Mutating an antibody against a glutaredoxin family protein

The target was a glutaredoxin family protein from Bacillaceae: MNIVVYSHSNCIYCNHQKQWMEENNIEFQEKDIKNDQESYMEFLKIKAPGTPFTIIKTKKTEHQIIGFNKEQLTKLLLQPNRMEQ

The starting antibody Fv, with each chain numbered sequentially, was: VH: EVQLVESGGGLVKPGGSLKLSCAASGFTFSNHYMSWVRQSPEKRLEWVAEVNRNGDEKYYPDTLTGRFTISRDNAKNTLYLEMTSLRSEDTAMYYCASGRRHFHYWGQGTLVTVSA VL: DIVMTQSPSSLAVSVGEKVTMSCRSSQSLFYESFQVERLAWFQQKPGQSPKMLIYWASKRASGVPDRFTGSGSGTDFTLTISSVQAEDLAVYYCKQSLNGYTFGGGTKLEIK

Modelled complex:
């Protein structure tokens, strides 16, 4: 499972999401759209609507989460994996 | 409930080798970074090693000479510390701990004594 | 390397007294990306393993009584016990997690 969070430090909800993920032992790659040009260009290319923007890739699926959606993140990251549909 | 149970400590002569184990239960072991932390007879705590979730990235303090190797077996829910070329200053209680940046859970430790 | 220095090395107080202890780091522990201080406090009672009390300088871990308060930022941090209880007999350690992990030397709290 690969988790990427597009964020910047001036985004209050980004900071809250990253803190929540750390408290729950969820490893992720930070992509700082303010201080890293490559991350900013990726953010534009994927047409993300704002920050935080989280991409969760498994072997079979990709989920894109807009904003700090704790409920959906909990379902995807902290609950037993669901069987494939 | 979460349990971390270390084993494999004992008395070893200088230059010897020892392999410690930590059996984990009560949480999804493969979702957590794991660490070894030791406590000297003088009660100083020292982080010794960390391993990522799948075992392919390992971290050590700069002060260690590479005599210690951390590893994990996620199928057995077990963390390991392989120690070689042991010295008297390696005498300590060795704890396993779970988490990255936050050592939320600790075992009770296993004692390693290095003495002639 | 980040050096962590605790003071005092030991102190003794009566039940009900307020205590404070200090932890200082050789460099700032502020992690701007998360907007947190990478500083934690641990309690180790006699014969037991360490237990985390406080993380991010001031956030209490689950189940920790609210008489334990962490404060400070940058390089200067304080642990306060507002009304010491008999069961608070322990050695208290601070730890940085900004670059690797480094523990302070500990503060031993004794109950008169």
């Amino acid at each position: 499972m690969n988790i990427v969070v597009y964020s910047h430090s001036n985004c209050i909800y980004c900071n809250h999401q990253k803190q929540w993920m750390e408290e729950n032992n969820i490893e992720f790659q930070e992509k700082d759209i303010k201080n890293d040009q490559e991350s900013y260009m990726e953010f534009l290319k994927i047409k993300a609507p704002g920050t935080p923007f989280t991409i969760i890739k498994t072997k079979k699926t990709e989920h894109q989460i807009i904003g700090f959606n704790k409920e959906q993140l909990t379902k995807l990251l902290l609950q037993p994996n669901r069987m494939e549909q | 409930e979460v349990q971390l149970v270390e084993s494999g400590g004992g008395l070893v002569k200088p230059g010897g080798s020892l392999k410690l184990s930590c059996a984990a239960s009560g949480f999804t072991f493969s979702n957590h970074y794991m660490s070894w932390v030791r406590q000297s007879p003088e009660k100083r705590l020292e982080w010794v090693a960390e391993v990522n979730r799948n075992g392919d990235e390992k971290y050590y303090p700069d002060t260690l000479t590479g005599r210690f190797t951390i590893s994990r077996d996620n199928a057995k829910n077990t963390l390991y510390l392989e120690m070689t070329s042991l010295r008297s200053e390696d005498t300590a209680m060795y704890y396993c701990a779970s988490g990255r940046r936050h050592f939320h859970y600790w075992g009770q430790g296993t004692l390693v004594t290095v003495s002639a | 390397d980040i050096v962590m220095t605790q003071s005092p090395s030991s102190l003794a107080v009566s039940v009900g007294e307020k205590v404070t202890m200090s932890c200082r780091s050789s460099q700032s522990l502020f992690y701007e990306s998360f907007q947190v201080e990478r500083l934690a406090w641990f309690q180790q009672k006699p014969g037991q393993s360490p237990k985390m009390l406080i993380y991010w300088a001031s956030k209490r871990a689950s189940g920790v009584p609210d008489r334990f308060t962490g404060s400070g930022s940058g390089t200067d941090f304080t642990l306060t016990i507002s009304s010491v209880q008999a069961e608070d007999l322990a050695v208290y350690y601070c730890k940085q997690s900004l670059n690797g992990y480094t523990f302070g030397g500990g503060t031993k709290l004794e109950i008169k």

Every structure and binding outcome here was predicted by computation, and none came from an assay.

The first variant was heavy Y33R/light S33D. Heavy Tyr33 rested against target Glu27, while light Ser33 hydrogen-bonded to target Lys18 and Glu30. The pair ranked far worse than the reference, meaning the best design so far, here the starting antibody. The variant could not be placed reliably on the target. An aspartate near Glu30 may have been repelled, though losing the tyrosine ring could also have mattered.

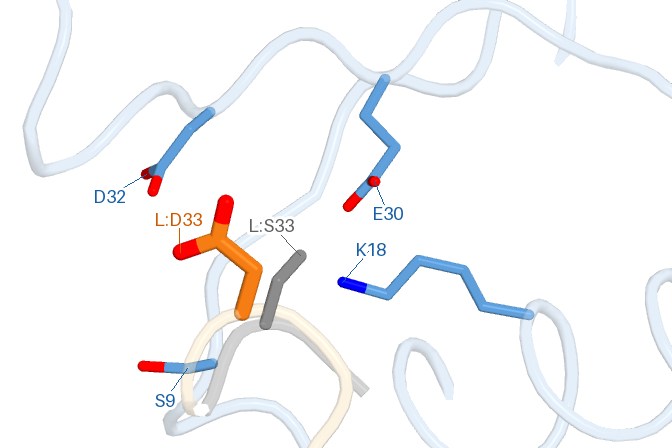
Light S33D overlaid on the reference pose near target Ser9, Lys18, Glu30 and Asp32, with the old side chain gray, the new one orange and target residues blue. Here and below, any dashes link polar atoms that lie close in one sampled model; the discussion ignores those that don't recur across predictions.

Next came light W56Q, in CDR-L2. The tryptophan lay across Gln19, Glu22 and Glu23 on a target helix and hydrogen-bonded to Glu22. Predicted affinity decreased sharply, and no dependable complex emerged. Glutamine can also donate a hydrogen bond, so the missing feature was probably the broad, rigid ring that covered the helix.

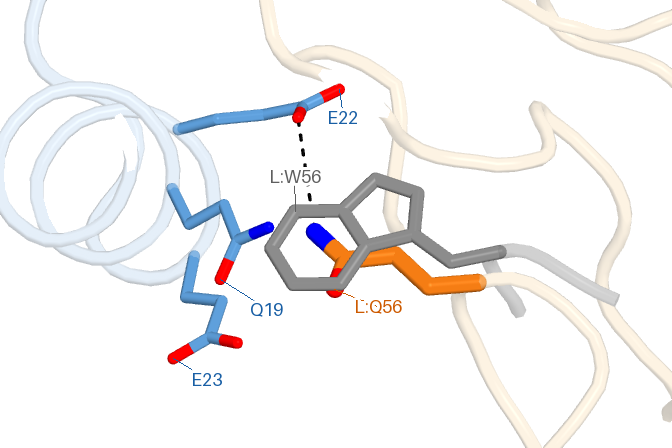
Light W56Q with target Gln19, Glu22 and Glu23.

In heavy R53E/light Y55S, the original CDR-H2 arginine only grazed target Met1 and Glu27, while the framework tyrosine leaned on target Glu23 and hydrogen-bonded to it. This variant came out far behind in the prediction, and its placement was uncertain. Serine may have been too short to reach Glu23, and a new negative charge near Glu27 may have added repulsion.

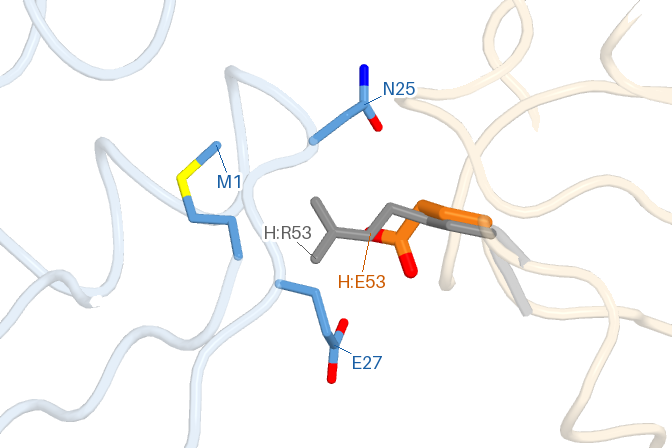
Heavy R53E overlaid on the reference pose near target Met1, Asn25 and Glu27.

Light Q35S shortened a CDR-L1 glutamine that sat against target Asn15. The mutation was predicted to be harmless, ranking about level with the reference, and was not carried forward. The serine formed a hydrogen bond to Asn15, which plausibly made up for the lost packing.

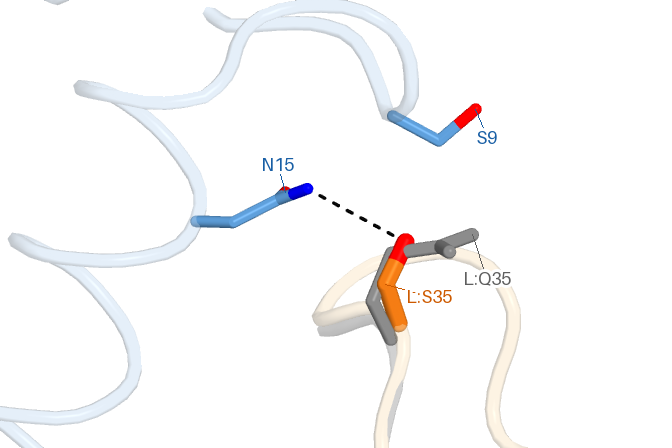
Light Q35S with target Ser9 and Asn15.

Light Y55P returned to the tyrosine whose ring and hydrogen bond engaged target Glu23. The result was far inferior by the score, with no trustworthy binding geometry. Proline offers neither an aromatic face nor a hydrogen-bond donor, and it may also have distorted the backbone beside light Trp56.

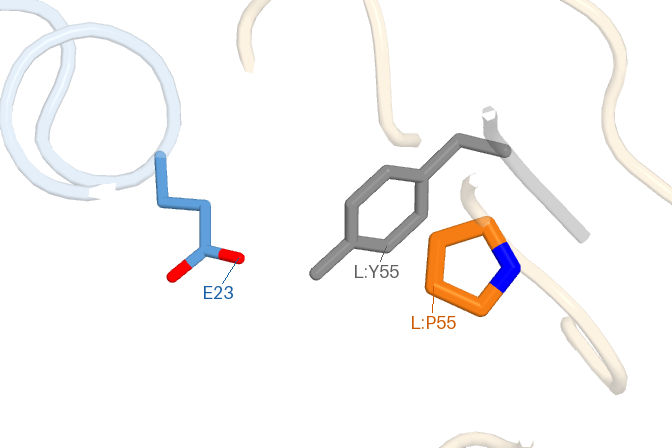
Light Y55P with target Glu23.

Light F34S/W56S exchanged two aromatic residues for serines. Light Phe34 nestled against target Lys18, Glu22 and Phe28 and made a backbone hydrogen bond to target Gln19, while light Trp56 covered the adjoining helix surface. Together the mutations were predicted to be very harmful, and the complex was poorly defined. Two small polar groups probably could not replace so much packing surface, although the share due to light position 34 was not isolated.

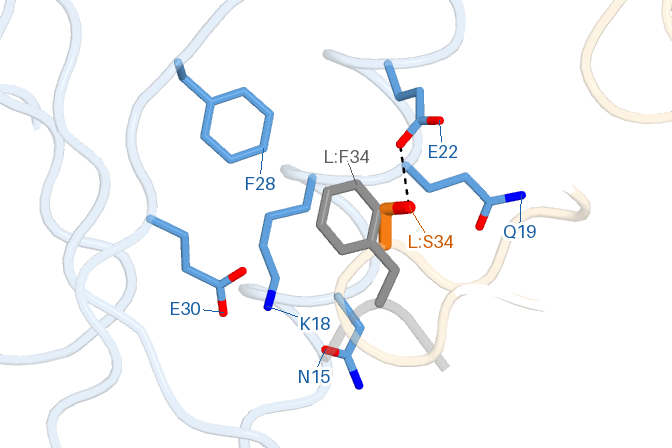
Light F34S with target Asn15, Lys18, Gln19, Glu22, Phe28 and Glu30.

Light E32Y/F34W enlarged two CDR-L1 residues. Light Glu32 just brushed target Ser9, and light Phe34 occupied its niche among target Lys18, Glu22 and Phe28. The variant ranked far worse and gave no reliable contacts to inspect. Tryptophan may have been too bulky for that niche, or the new tyrosine may have disturbed the loop.

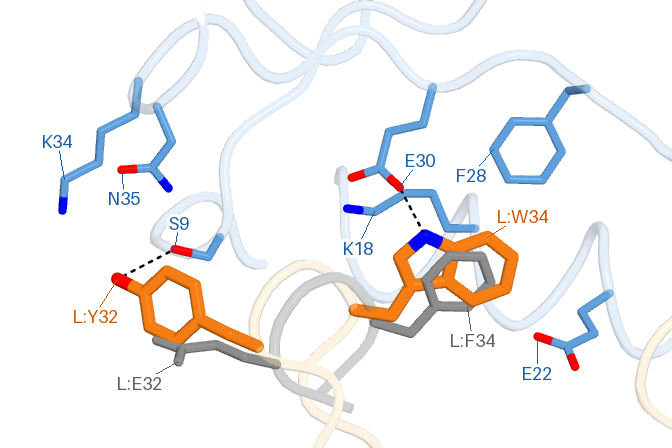
Light E32Y/F34W with target Ser9, Lys18, Glu22, Phe28, Glu30, Lys34 and Asn35.

Light E32D/Y55W shortened the acid at the edge of target Ser9 and enlarged the aromatic residue bonded to target Glu23. Predicted affinity was essentially unchanged, so the starting antibody remained the reference. The binding pose shifted, and light Asp32 hydrogen-bonded to Ser9. Light Trp55 lay against target Glu22 and Glu23 without the old hydrogen bond, and light Lys59 gained packing against Glu23. This suggested that another aromatic ring could serve at light position 55, at least alongside the aspartate.

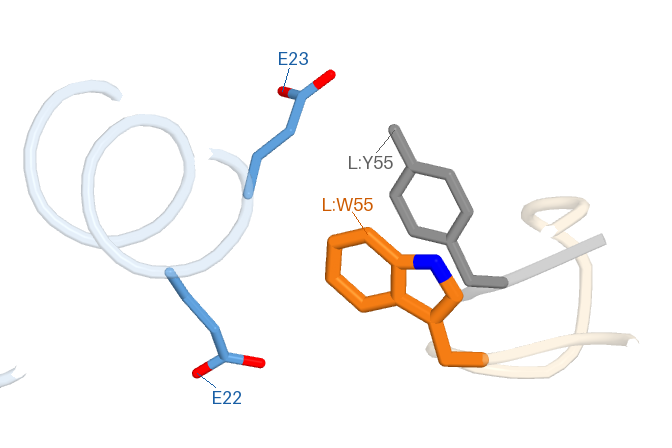
Light Y55W with target Glu22 and Glu23.

Heavy R101W/light Y55I altered the partners of two neighboring target acids. The CDR-H3 arginine formed a salt bridge with Glu22, and the tyrosine held Glu23. The prediction put this variant far behind, without settling on a clear complex. Likely costs were the lost charge pairing and the exchange of a flat ring for a branched aliphatic group, but their effects could not be separated.

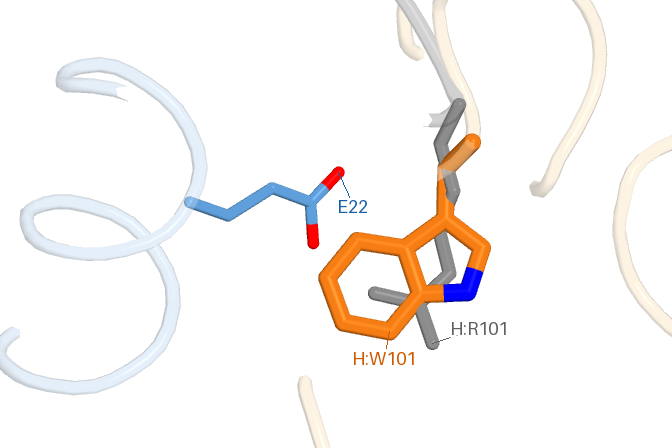
Heavy R101W with target Glu22.

Heavy H32T/light W56T put a threonine in each chain. Heavy His32, in CDR-H1, pressed against target Asn25 and hydrogen-bonded to it, while light Trp56 spanned target Gln19, Glu22 and Glu23. There was a large decrease in predicted affinity, and the antibody's position was uncertain. Given the earlier glutamine result, losing the tryptophan may have been enough, leaving the histidine's importance unknown.

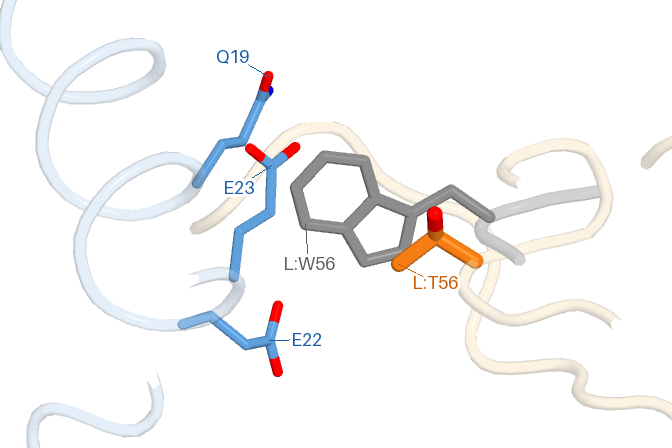
Light W56T with target Gln19, Glu22 and Glu23.

Light S33L/F34R changed adjacent residues: the serine bonded to target Lys18 and Glu30, and the phenylalanine lodged beside target Lys18, Glu22 and Phe28. By the score it was greatly inferior, and no credible binding mode appeared. Leucine has no hydroxyl to continue the serine's side-chain bonds, and arginine may have brought an unwelcome positive charge close to Lys18.

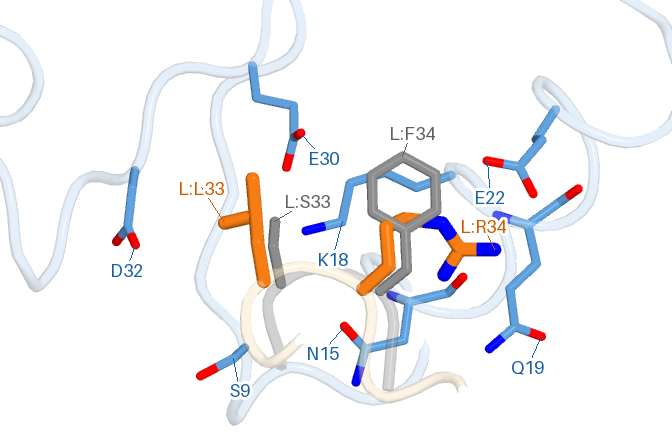
Light S33L/F34R overlaid on the reference pose near target Ser9, Asn15, Lys18, Gln19, Glu22, Glu30 and Asp32.

Light V36Q/W56L replaced two residues that both touched target Gln19, with the tryptophan also reaching Glu22 and Glu23. It ranked much worse, and its interface could not be modelled with confidence. Leucine is hydrophobic but lacks tryptophan's flat face and hydrogen-bond donor, so hydrophobicity alone may have been insufficient. The valine mutation could have contributed too.

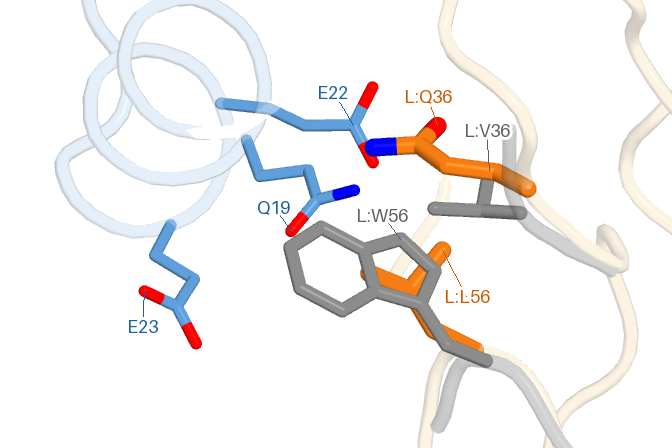
Light V36Q/W56L overlaid on the reference pose near target Gln19, Glu22 and Glu23.

Heavy N31R/H104R introduced two arginines. Heavy Asn31, in CDR-H1, had only glancing contact with target Asn25, as did heavy His104, in CDR-H3, with target Glu23. This variant came out ahead in the prediction and became the reference. The pose shifted, and heavy Arg31 made a backbone hydrogen bond to Asn25, while heavy Arg104 still only skimmed Glu23. Extra positive charge at the rim of an acidic surface may have helped, but neither arginine could be credited alone.

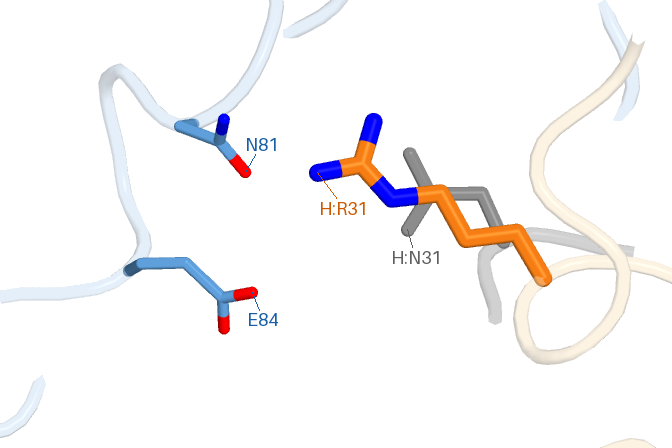
Heavy N31R with target Asn81 and Glu84.

On that background came heavy Y33E/light Y31S. The heavy tyrosine lay against target Glu27, and the light tyrosine scarcely reached target Glu30. The combination was predicted to be strongly harmful, with no reliable arrangement of the partners. A glutamate facing Glu27 probably caused repulsion. Yet variants with either charge at heavy position 33 had now fallen behind, so loss of the ring was a possible common cause, although each carried a second mutation.

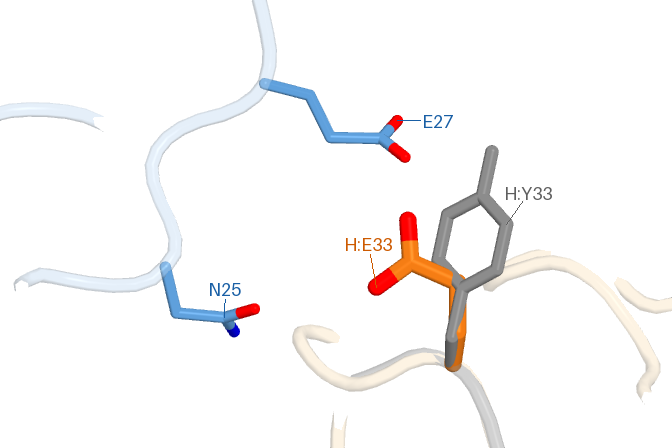
Heavy Y33E overlaid on the reference pose near target Asn25 and Glu27.

Light E32D/F34Y revisited the glutamate bordering target Ser9 and the phenylalanine seated among target Lys18, Glu22 and Phe28. Predicted affinity increased, and both mutations joined the reference. Light Tyr34 kept the old contacts, extended to target Asn15 and Glu30, and hydrogen-bonded to Glu22. Light Tyr31 also gained a hydrogen bond to Glu30, while light Asp32 stayed in marginal contact with Ser9. Keeping the ring while adding a hydroxyl seemed the likeliest benefit, though light F34Y was never tried alone.

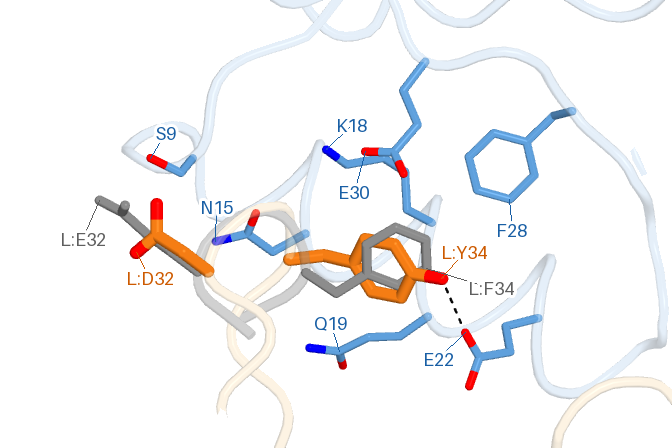
Light E32D/F34Y with target Ser9, Asn15, Lys18, Gln19, Glu22, Phe28 and Glu30.

Light Q35K then replaced the glutamine resting on target Asn15. The variant was superior by the score and became the reference. The lysine settled against target Ser9 instead, with no salt bridge, so the contacts did not clearly explain the gain. Since serine had earlier been neutral here, the position appeared tolerant, and a positive charge may have suited the generally acidic site.

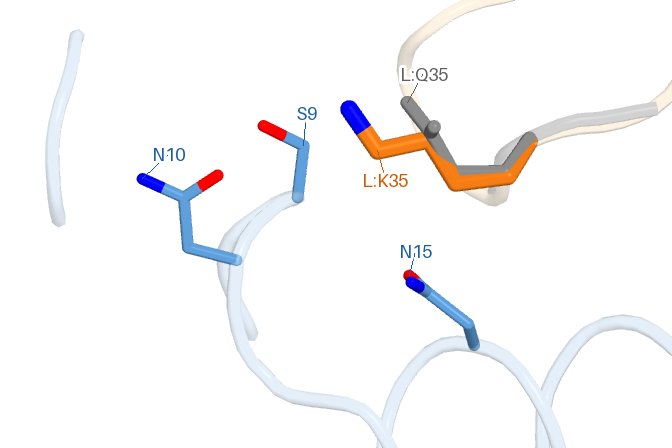
Light Q35K with target Ser9, Asn10 and Asn15.

That variant was the best overall, carrying heavy N31R/H104R and light E32D/F34Y/Q35K. It ranked far better than the starting antibody, and its sequence was: VH: EVQLVESGGGLVKPGGSLKLSCAASGFTFSRHYMSWVRQSPEKRLEWVAEVNRNGDEKYYPDTLTGRFTISRDNAKNTLYLEMTSLRSEDTAMYYCASGRRHFRYWGQGTLVTVSA VL: DIVMTQSPSSLAVSVGEKVTMSCRSSQSLFYDSYKVERLAWFQQKPGQSPKMLIYWASKRASGVPDRFTGSGSGTDFTLTISSVQAEDLAVYYCKQSLNGYTFGGGTKLEIK

In its confidently predicted interface, heavy Arg31 also formed a salt bridge with target Glu84, and heavy Arg104 hydrogen-bonded to the backbone of target Glu23. Further hydrogen bonds joined light Asp32 to target Ser9 and heavy Tyr33 to target Glu27.

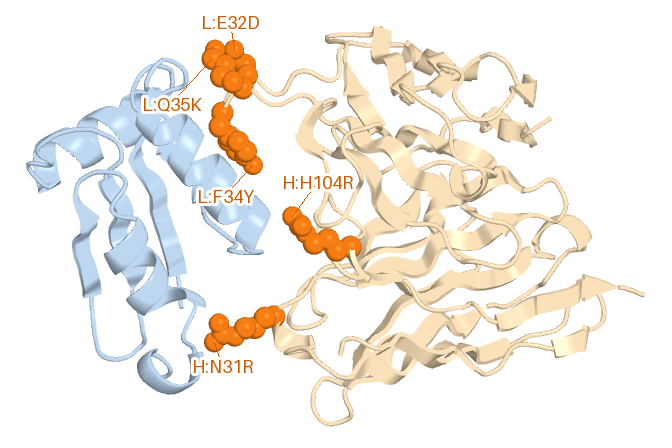
The whole final complex, with the target pale blue, the antibody pale orange and side chains that differ from the start as orange spheres.

Taken together, the predictions favored aromatic rings over the target helix bearing Lys18, Gln19, Glu22 and Glu23: tryptophan at light 56, tyrosine or possibly tryptophan at light 55, and tyrosine or phenylalanine at light 34, with tyrosine in the best design. Around those rings, the target's acids had basic or polar partners. Heavy Arg101, heavy His102 and light Arg38 met Glu22, light Lys59 met Glu23, heavy Arg100 and Tyr33 met Glu27, and the small light Ser33 bridged Lys18 and Glu30. Several of these were never mutated, so their roles rested on modelled contacts alone.

The predictions disfavored variants that stripped away the central rings, replaced light Ser33, or set acids beside target Glu27 or Glu30, although much of that evidence came from paired mutations. They favored keeping the aromatic core, extending its hydrogen bonds, and adding positive side chains around the rim, at heavy 31 and 104 and light 35.